Scientist: The target is an RTX toxin-activating lysine-acyltransferase from Pseudomonadota: MKIENIDIISPELFPQETFNETEAFGALVWLWAVSPIYQHAGVQEAAVNILPVLKNGQFALFSSNGHPVAYCTWAYFDEETEWQYLQSNDVLRHSENWCSGNRMWLINWFAPFGDSRMMKRILVHLFPKREIRWLYHRGSEKGKRIMRFPALSKQ

The starting nanobody, numbered sequentially along its chain, is: QVQLQESGGGLVQAGGSLRLSCAASGRTFNIRGMGWYRQAPGKERELVATIGRKGKTYYADSVRGRFTIARDNAKNTVYLQMNSLNPEDTAVYYCNALSYSDDGDDVTDYWGQGTQVTVSS

The two are predicted to dock like this:
Amino acid sequence: MKIENIDIISPELFPQETFNETEAFGALVWLWAVSPIYQHAGVQEAAVNILPVLKNGQFALFSSNGHPVAYCTWAYFDEETEWQYLQSNDVLRHSENWCSGNRMWLINWFAPFGDSRMMKRILVHLFPKREIRWLYHRGSEKGKRIMRFPALSKQ
Amino acid sequence: QVQLQESGGGLVQAGGSLRLSCAASGRTFNIRGMGWYRQAPGKERELVATIGRKGKTYYADSVRGRFTIARDNAKNTVYLQMNSLNPEDTAVYYCNALSYSDDGDDVTDYWGQGTQVTVSS
Repeated sequence: MKIENIDIISPELFPQETFNETEAFGALVWLWAVSPIYQHAGVQEAAVNILPVLKNGQFALFSSNGHPVAYCTWAYFDEETEWQYLQSNDVLRHSENWCSGNRMWLINWFAPFGDSRMMKRILVHLFPKREIRWLYHRGSEKGKRIMRFPALSKQ
Repeated sequence: QVQLQESGGGLVQAGGSLRLSCAASGRTFNIRGMGWYRQAPGKERELVATIGRKGKTYYADSVRGRFTIARDNAKNTVYLQMNSLNPEDTAVYYCNALSYSDDGDDVTDYWGQGTQVTVSS
């Protein structure tokens, strides 16, 4: 799919489109390699984190002019899996926890070239009626905050 | 605030069992998850097991099948039954409680003081 001149691969969002899993894996690993946070990760760590989302299709890979520029992943939690994730993200090592309920959570967010605004704009367009949650750690705070987008409540 | 009080640690032979307890007091209404972490000397604190208010459990791979977490919501108490202990289970075990703020947007971890578990050969 192409939106705002950005190519997007997402099996969940575009189920009629085919994609090459090996090429997607390579693109995601390449984004790891150029990210300051993950550039020192081993191949096995990358495989453990990337392969489950390639299999469940709960990702979006963004490419500009034929080059990978960013990706994100998401999970759908029930109430108790959300609580467990807030205690430890190790719960996502079990594939069943990626889709346990209807609460959408951003899990990974890779924007090594500064494309976060583009990613957010496109995701909001692709999930127009969906509350999206993510975890925020403030540098000066000891706690965690659940961020929500859009901030509008359906209640 | 939430206070956590642990008990049940000690010395045990390899293959033995221990049962840890942790009672929560204070503002317990907003506690959603409780669990156990452990820290061996020179290592980072690691998750052992968690249990939600409705009873969903998670176990680290290293303890799955040997440890059982249980929760008594009326007493705000979590238990860890540790069976088939081996020397690699030697650590300080910390009780943890996950509490939401009243508005539901802030999440705070509370920790106990820790209880030593030592497994000898």

Colleague: All structures and binding outcomes here are computed predictions, with no measurements behind them.

Scientist: What does G104R+D105R do in the nanobody's CDR3?

Colleague: Predicted binding is much stronger, and this mutant becomes the template. Binder R104 makes a backbone hydrogen bond to target R148. Position 105 loses its salt bridge to that arginine but keeps its backbone pairing with target I146 and now packs against R145 and M147. Added contact along this strand may outweigh the repulsion from target R145.

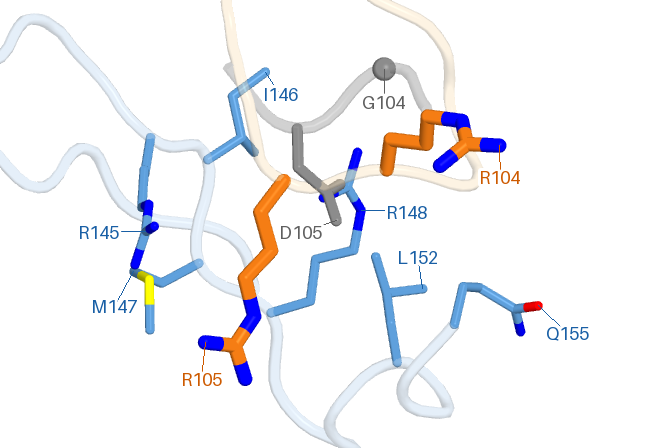
G104R+D105R beside target R145 to R148, with old side chains gray, new ones orange and target residues blue. In every panel, a dashed line is a polar contact in that particular model; only those that persist from model to model count as bonds in the text.

Scientist: And T50N+R105L?

Colleague: The modelled interface improves, so both substitutions carry forward. In CDR2, N50 still lies against target W83 and adds a hydrogen bond to Q84. Binder L105 gives up the backbone pairing but contacts target I146, R148 and L152, and removes the positive charge beside R145. Either substitution could be responsible.

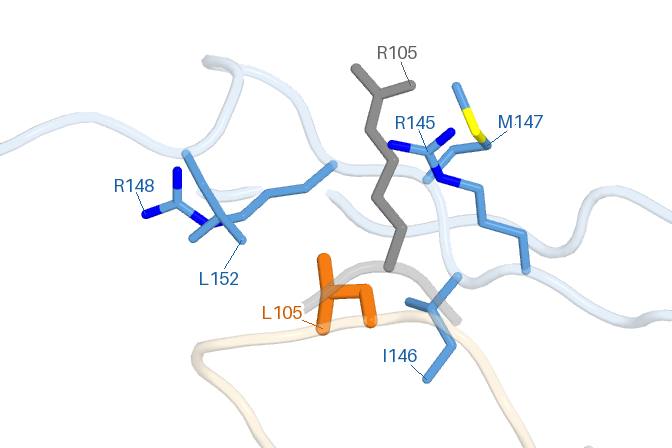
R105L with target R145 to R148 and L152.

Scientist: How does L105P+V107T fare?

Colleague: It is predicted to destabilize the complex. The nanobody shifts pose: both positions leave the target strand around I146, with P105 meeting target I37, Y38 and H137, and T107 hydrogen-bonding to target N89. Proline lacks a backbone NH and may suit that strand poorly, while threonine makes a hydrophobic contact more polar.

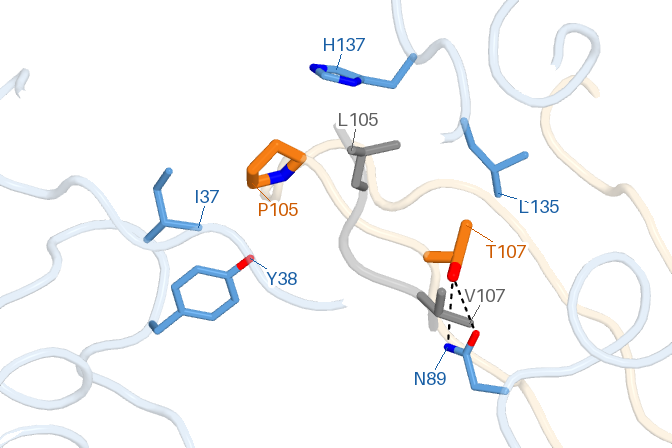
L105P+V107T near target I37, Y38, N89 and H137, with the old binder overlaid on the new pose.

Scientist: What about K54N+Y58K in CDR2?

Colleague: That is a large predicted loss, with no reliable pose. In the template, K54 rests against target E80 and makes a backbone hydrogen bond to it, while Y58 contacts and hydrogen-bonds to target D90. Lysine might seem to suit that aspartate, but the pair also removes an aromatic ring and a positive charge near target E80.

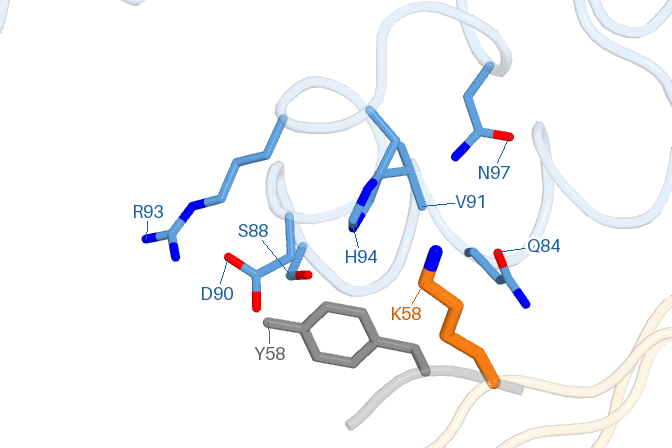
Y58K with target Q84, D90, V91 and H94.

Scientist: What happens with L98E+D102A?

Colleague: The modelled interface deteriorates sharply, and the binder's placement becomes uncertain. Template L98 covers target W83 and L86, while D102 forms salt bridges with target R103 and R133, despite sitting near E82. Putting charge on a hydrophobic patch and removing those bridges could both hurt.

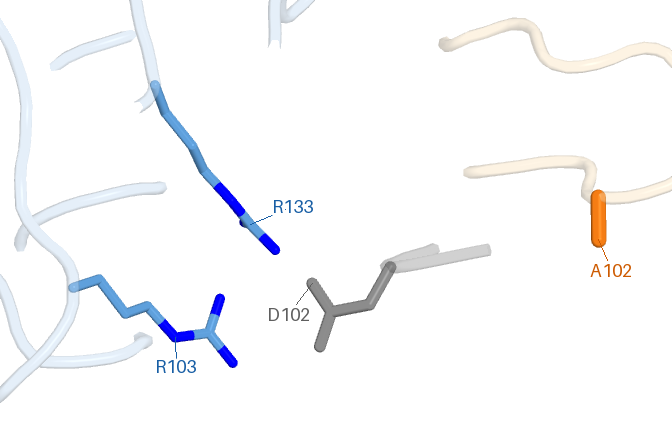
D102A beside target R103 and R133, with the mutant overlaid on the earlier pose.

Scientist: And two leucines, Y58L+Y100L?

Colleague: Predicted binding is weaker. Binder L58 touches target D90 and V91 but cannot keep the tyrosine's hydrogen bond. In CDR3, Y100 hydrogen-bonds to target E82 and packs against E82, L86 and I146, whereas L100 only grazes target W83 and L86. Leucine probably fills that site less well.

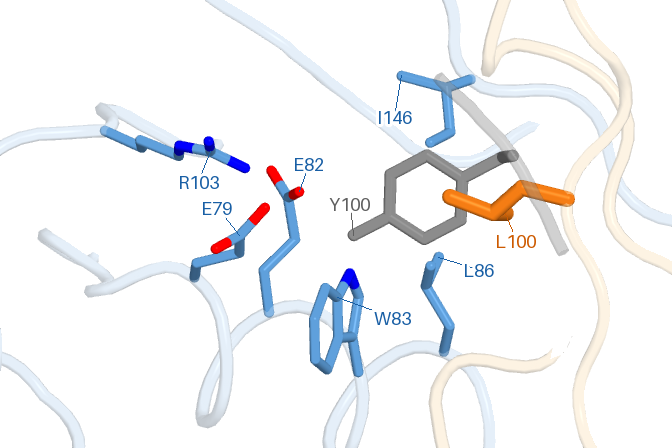
Y100L among target E82, W83, L86 and I146.

Scientist: What comes of R32D+R53T?

Colleague: It is predicted to be strongly deleterious, leaving no dependable pose. The template's R32 in CDR1 and R53 in CDR2 both form salt bridges with target E79, and R32 also lies against target W83. Removing both positive charges and adding an acid plausibly mismatches this acidic helix.

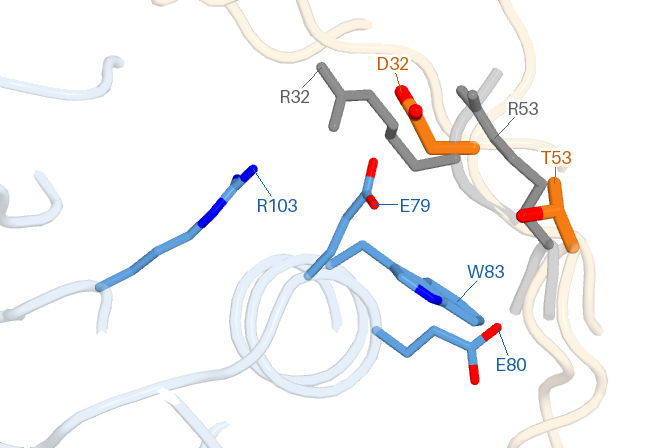
R32D+R53T with target E79, E80, W83 and R103.

Scientist: How about K56A+D109N?

Colleague: Predicted binding is far weaker, and no clear arrangement emerges. Template K56 packs along target E80, T81 and Q84, makes backbone hydrogen bonds to E80 and Q84, and hydrogen-bonds to N97. Binder D109 only brushes target Q87 and K144, so truncating the lysine is the likelier cause, though it is not isolated.

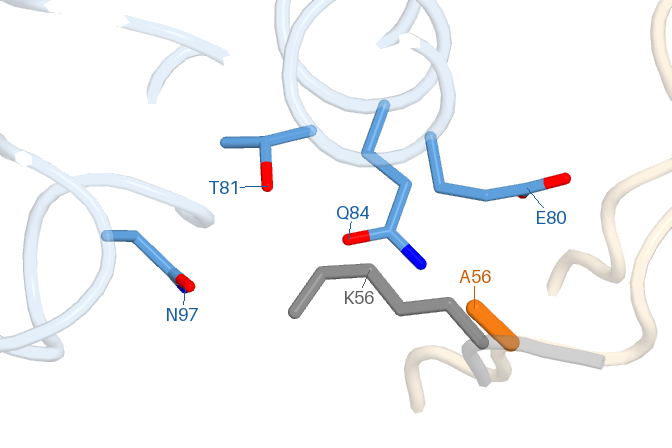
K56A with target E80, T81, Q84 and N97.

Scientist: And K56L+D106S?

Colleague: This is predicted to destabilize the complex greatly, again without a trustworthy pose. Leucine keeps hydrocarbon bulk but lacks lysine's reach, charge and ability to hydrogen-bond to target N97. The binder also loses the D106 carboxylate that pairs with target R145, so either position may matter.

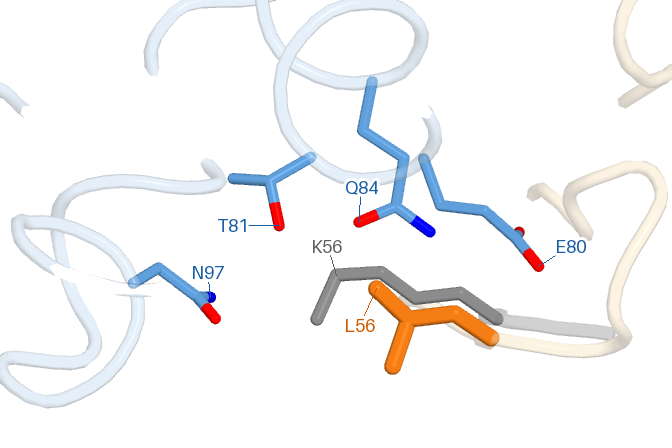
K56L with target E80, T81, Q84 and N97.

Scientist: What does R104S+L105Y give?

Colleague: A predicted gain, making it the new template. Binder R104 has no consistent contact in the preceding template, whereas S104 makes a backbone hydrogen bond to target R148. Binder Y105 restores backbone pairing with target I146, packs against R145, M147 and L152, and hydrogen-bonds to the L152 backbone. A broad ring with a polar tip seems to suit this surface. Binder Y100 also gains contact with target W83.

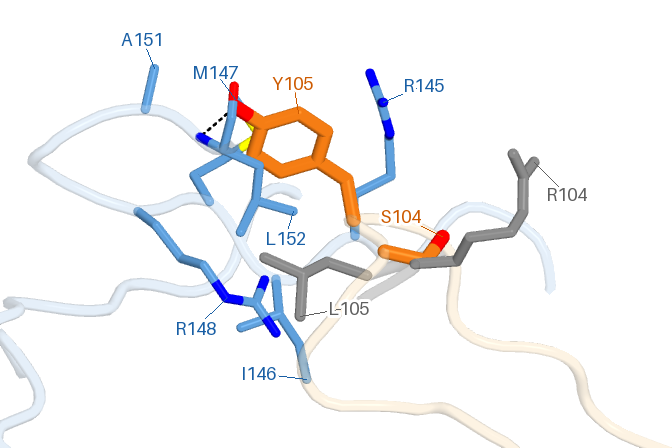
R104S+L105Y beside target R145 to R148, A151 and L152.

Scientist: What about Y58M+S104V?

Colleague: It is predicted to be neutral, so the template stays. Binder M58 trades the hydrogen bond to target D90 for packing against Q84 and V91, which may compensate. Binder V104 keeps the backbone hydrogen bond to target R148, suggesting that bond does not need serine.

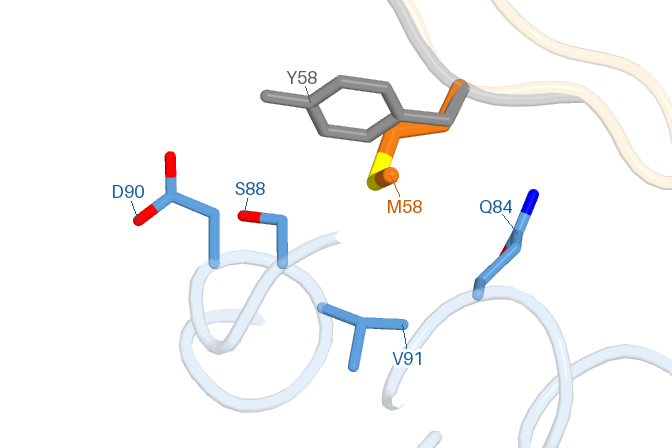
Y58M with target Q84, S88, D90 and V91.

Scientist: And Y58D+Y105I?

Colleague: The modelled interface deteriorates. Binder D58 finds a salt bridge with target R93 but loses the D90 contacts, and binder R64 now sits near that same target arginine. Binder I105 keeps the pairing with target I146 but no longer reaches M147 or L152. The new bridge apparently cannot offset these changes.

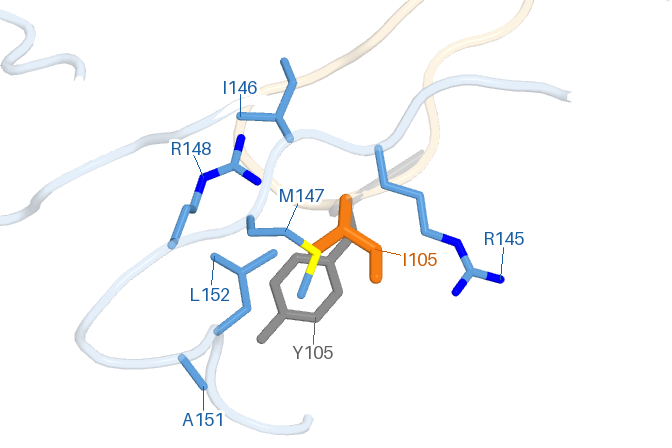
Y105I beside target R145 to R148 and L152.

Scientist: How does Y100V+D103S turn out?

Colleague: It brings a large predicted loss. Binder V100 retains only target I146, losing the hydrogen bond to E82 and packing with E82, W83 and L86. Binder D103 hardly contacts target L152, and S103 has no stable partner, so the missing ring is the more plausible explanation.

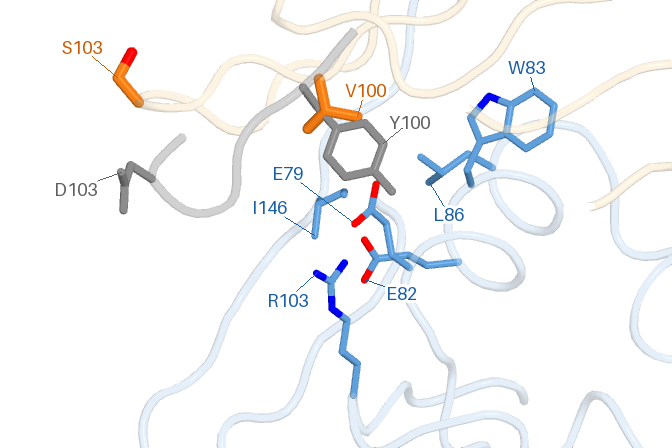
Y100V+D103S with target E82, W83, L86 and I146.

Scientist: What happens with T57N+Y100F?

Colleague: Predicted binding is weaker. Binder F100 packs against the same four target residues as tyrosine but cannot hydrogen-bond to E82. Position 57 only skims target Q84 before and after. That points to the tyrosine hydroxyl, although T57N could affect CDR2 indirectly.

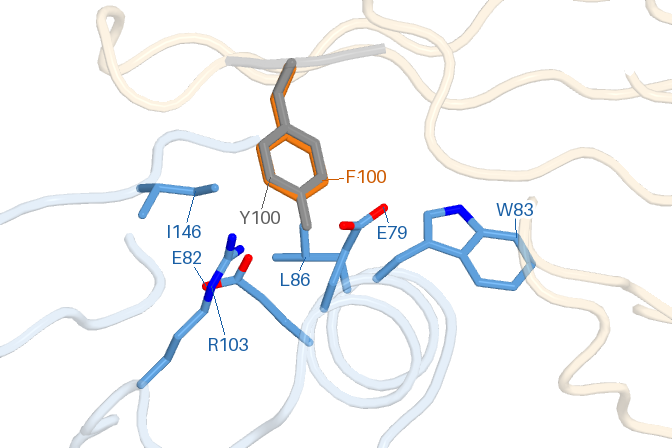
Y100F among target E82, W83, L86 and I146.

Scientist: And R32I+I51P?

Colleague: The pair is predicted to be highly deleterious, with no convincing placement. Isoleucine cannot replace binder R32's salt bridge to target E79. Binder I51 makes little contact with target W83, but proline there could distort the backbone leading into CDR2.

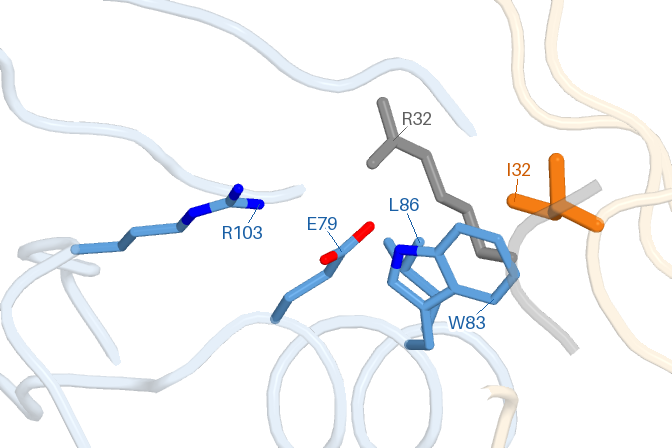
R32I with target E79, W83, L86 and R103.

Scientist: What about R32E+Y105F?

Colleague: Predicted binding is much weaker, and the pose is unresolved. Glutamate would put a negative charge near target E79, probably outweighing any attraction to target R103. Phenylalanine also lacks the hydroxyl that lets binder Y105 bond to the target's L152 backbone.

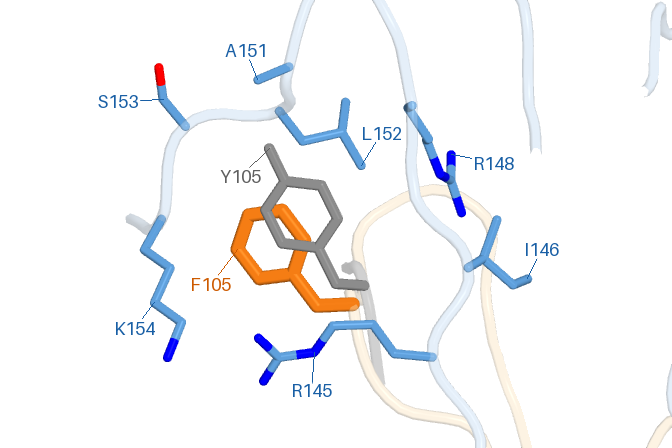
Y105F beside target R145, I146, R148 and L152.

Scientist: Which design comes out best overall?

Colleague: The one carrying T50N+G104S+D105Y relative to the start, with much stronger predicted binding and a confidently modelled interface: QVQLQESGGGLVQAGGSLRLSCAASGRTFNIRGMGWYRQAPGKERELVANIGRKGKTYYADSVRGRFTIARDNAKNTVYLQMNSLNPEDTAVYYCNALSYSDDSYDVTDYWGQGTQVTVSS

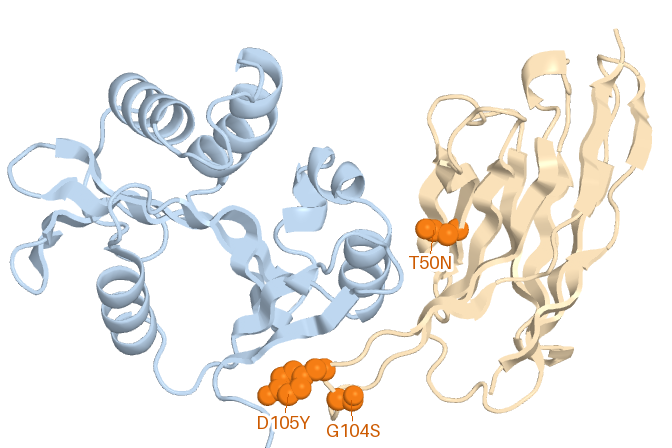
The whole final complex, with the target pale blue, the binder pale orange and side chains that differ from the start as orange spheres.

Scientist: So what does this target want from a binder?

Colleague: The predictions favor engaging both its helix from E79 to Q87 and its strand from K144 to R148. Because substitutions come in pairs, individual preferences remain inferences.

Along the helix, they favor positive binder residues at 32, 53, 54 and 56 near target E79 and E80. Binder L98 supplies hydrophobic cover for target W83 and L86, while binder Y100 combines ring packing with a hydrogen bond to target E82. Polar binder residues Y37, N50 and N96 meet the target's glutamines, Q84 and Q87.

Along the strand, they favor tyrosine at binder 105 with backbone pairing to target I146, and a hydrophobic residue at binder 107. Binder acids at 102 and 106 pair with target arginines. There is some latitude at binder 58 and 104, where methionine and valine together are tolerated.

The predictions argue against acids at binder 32 or 98, charge at 58, proline at 51 or 105, and smaller side chains at 56 or 100.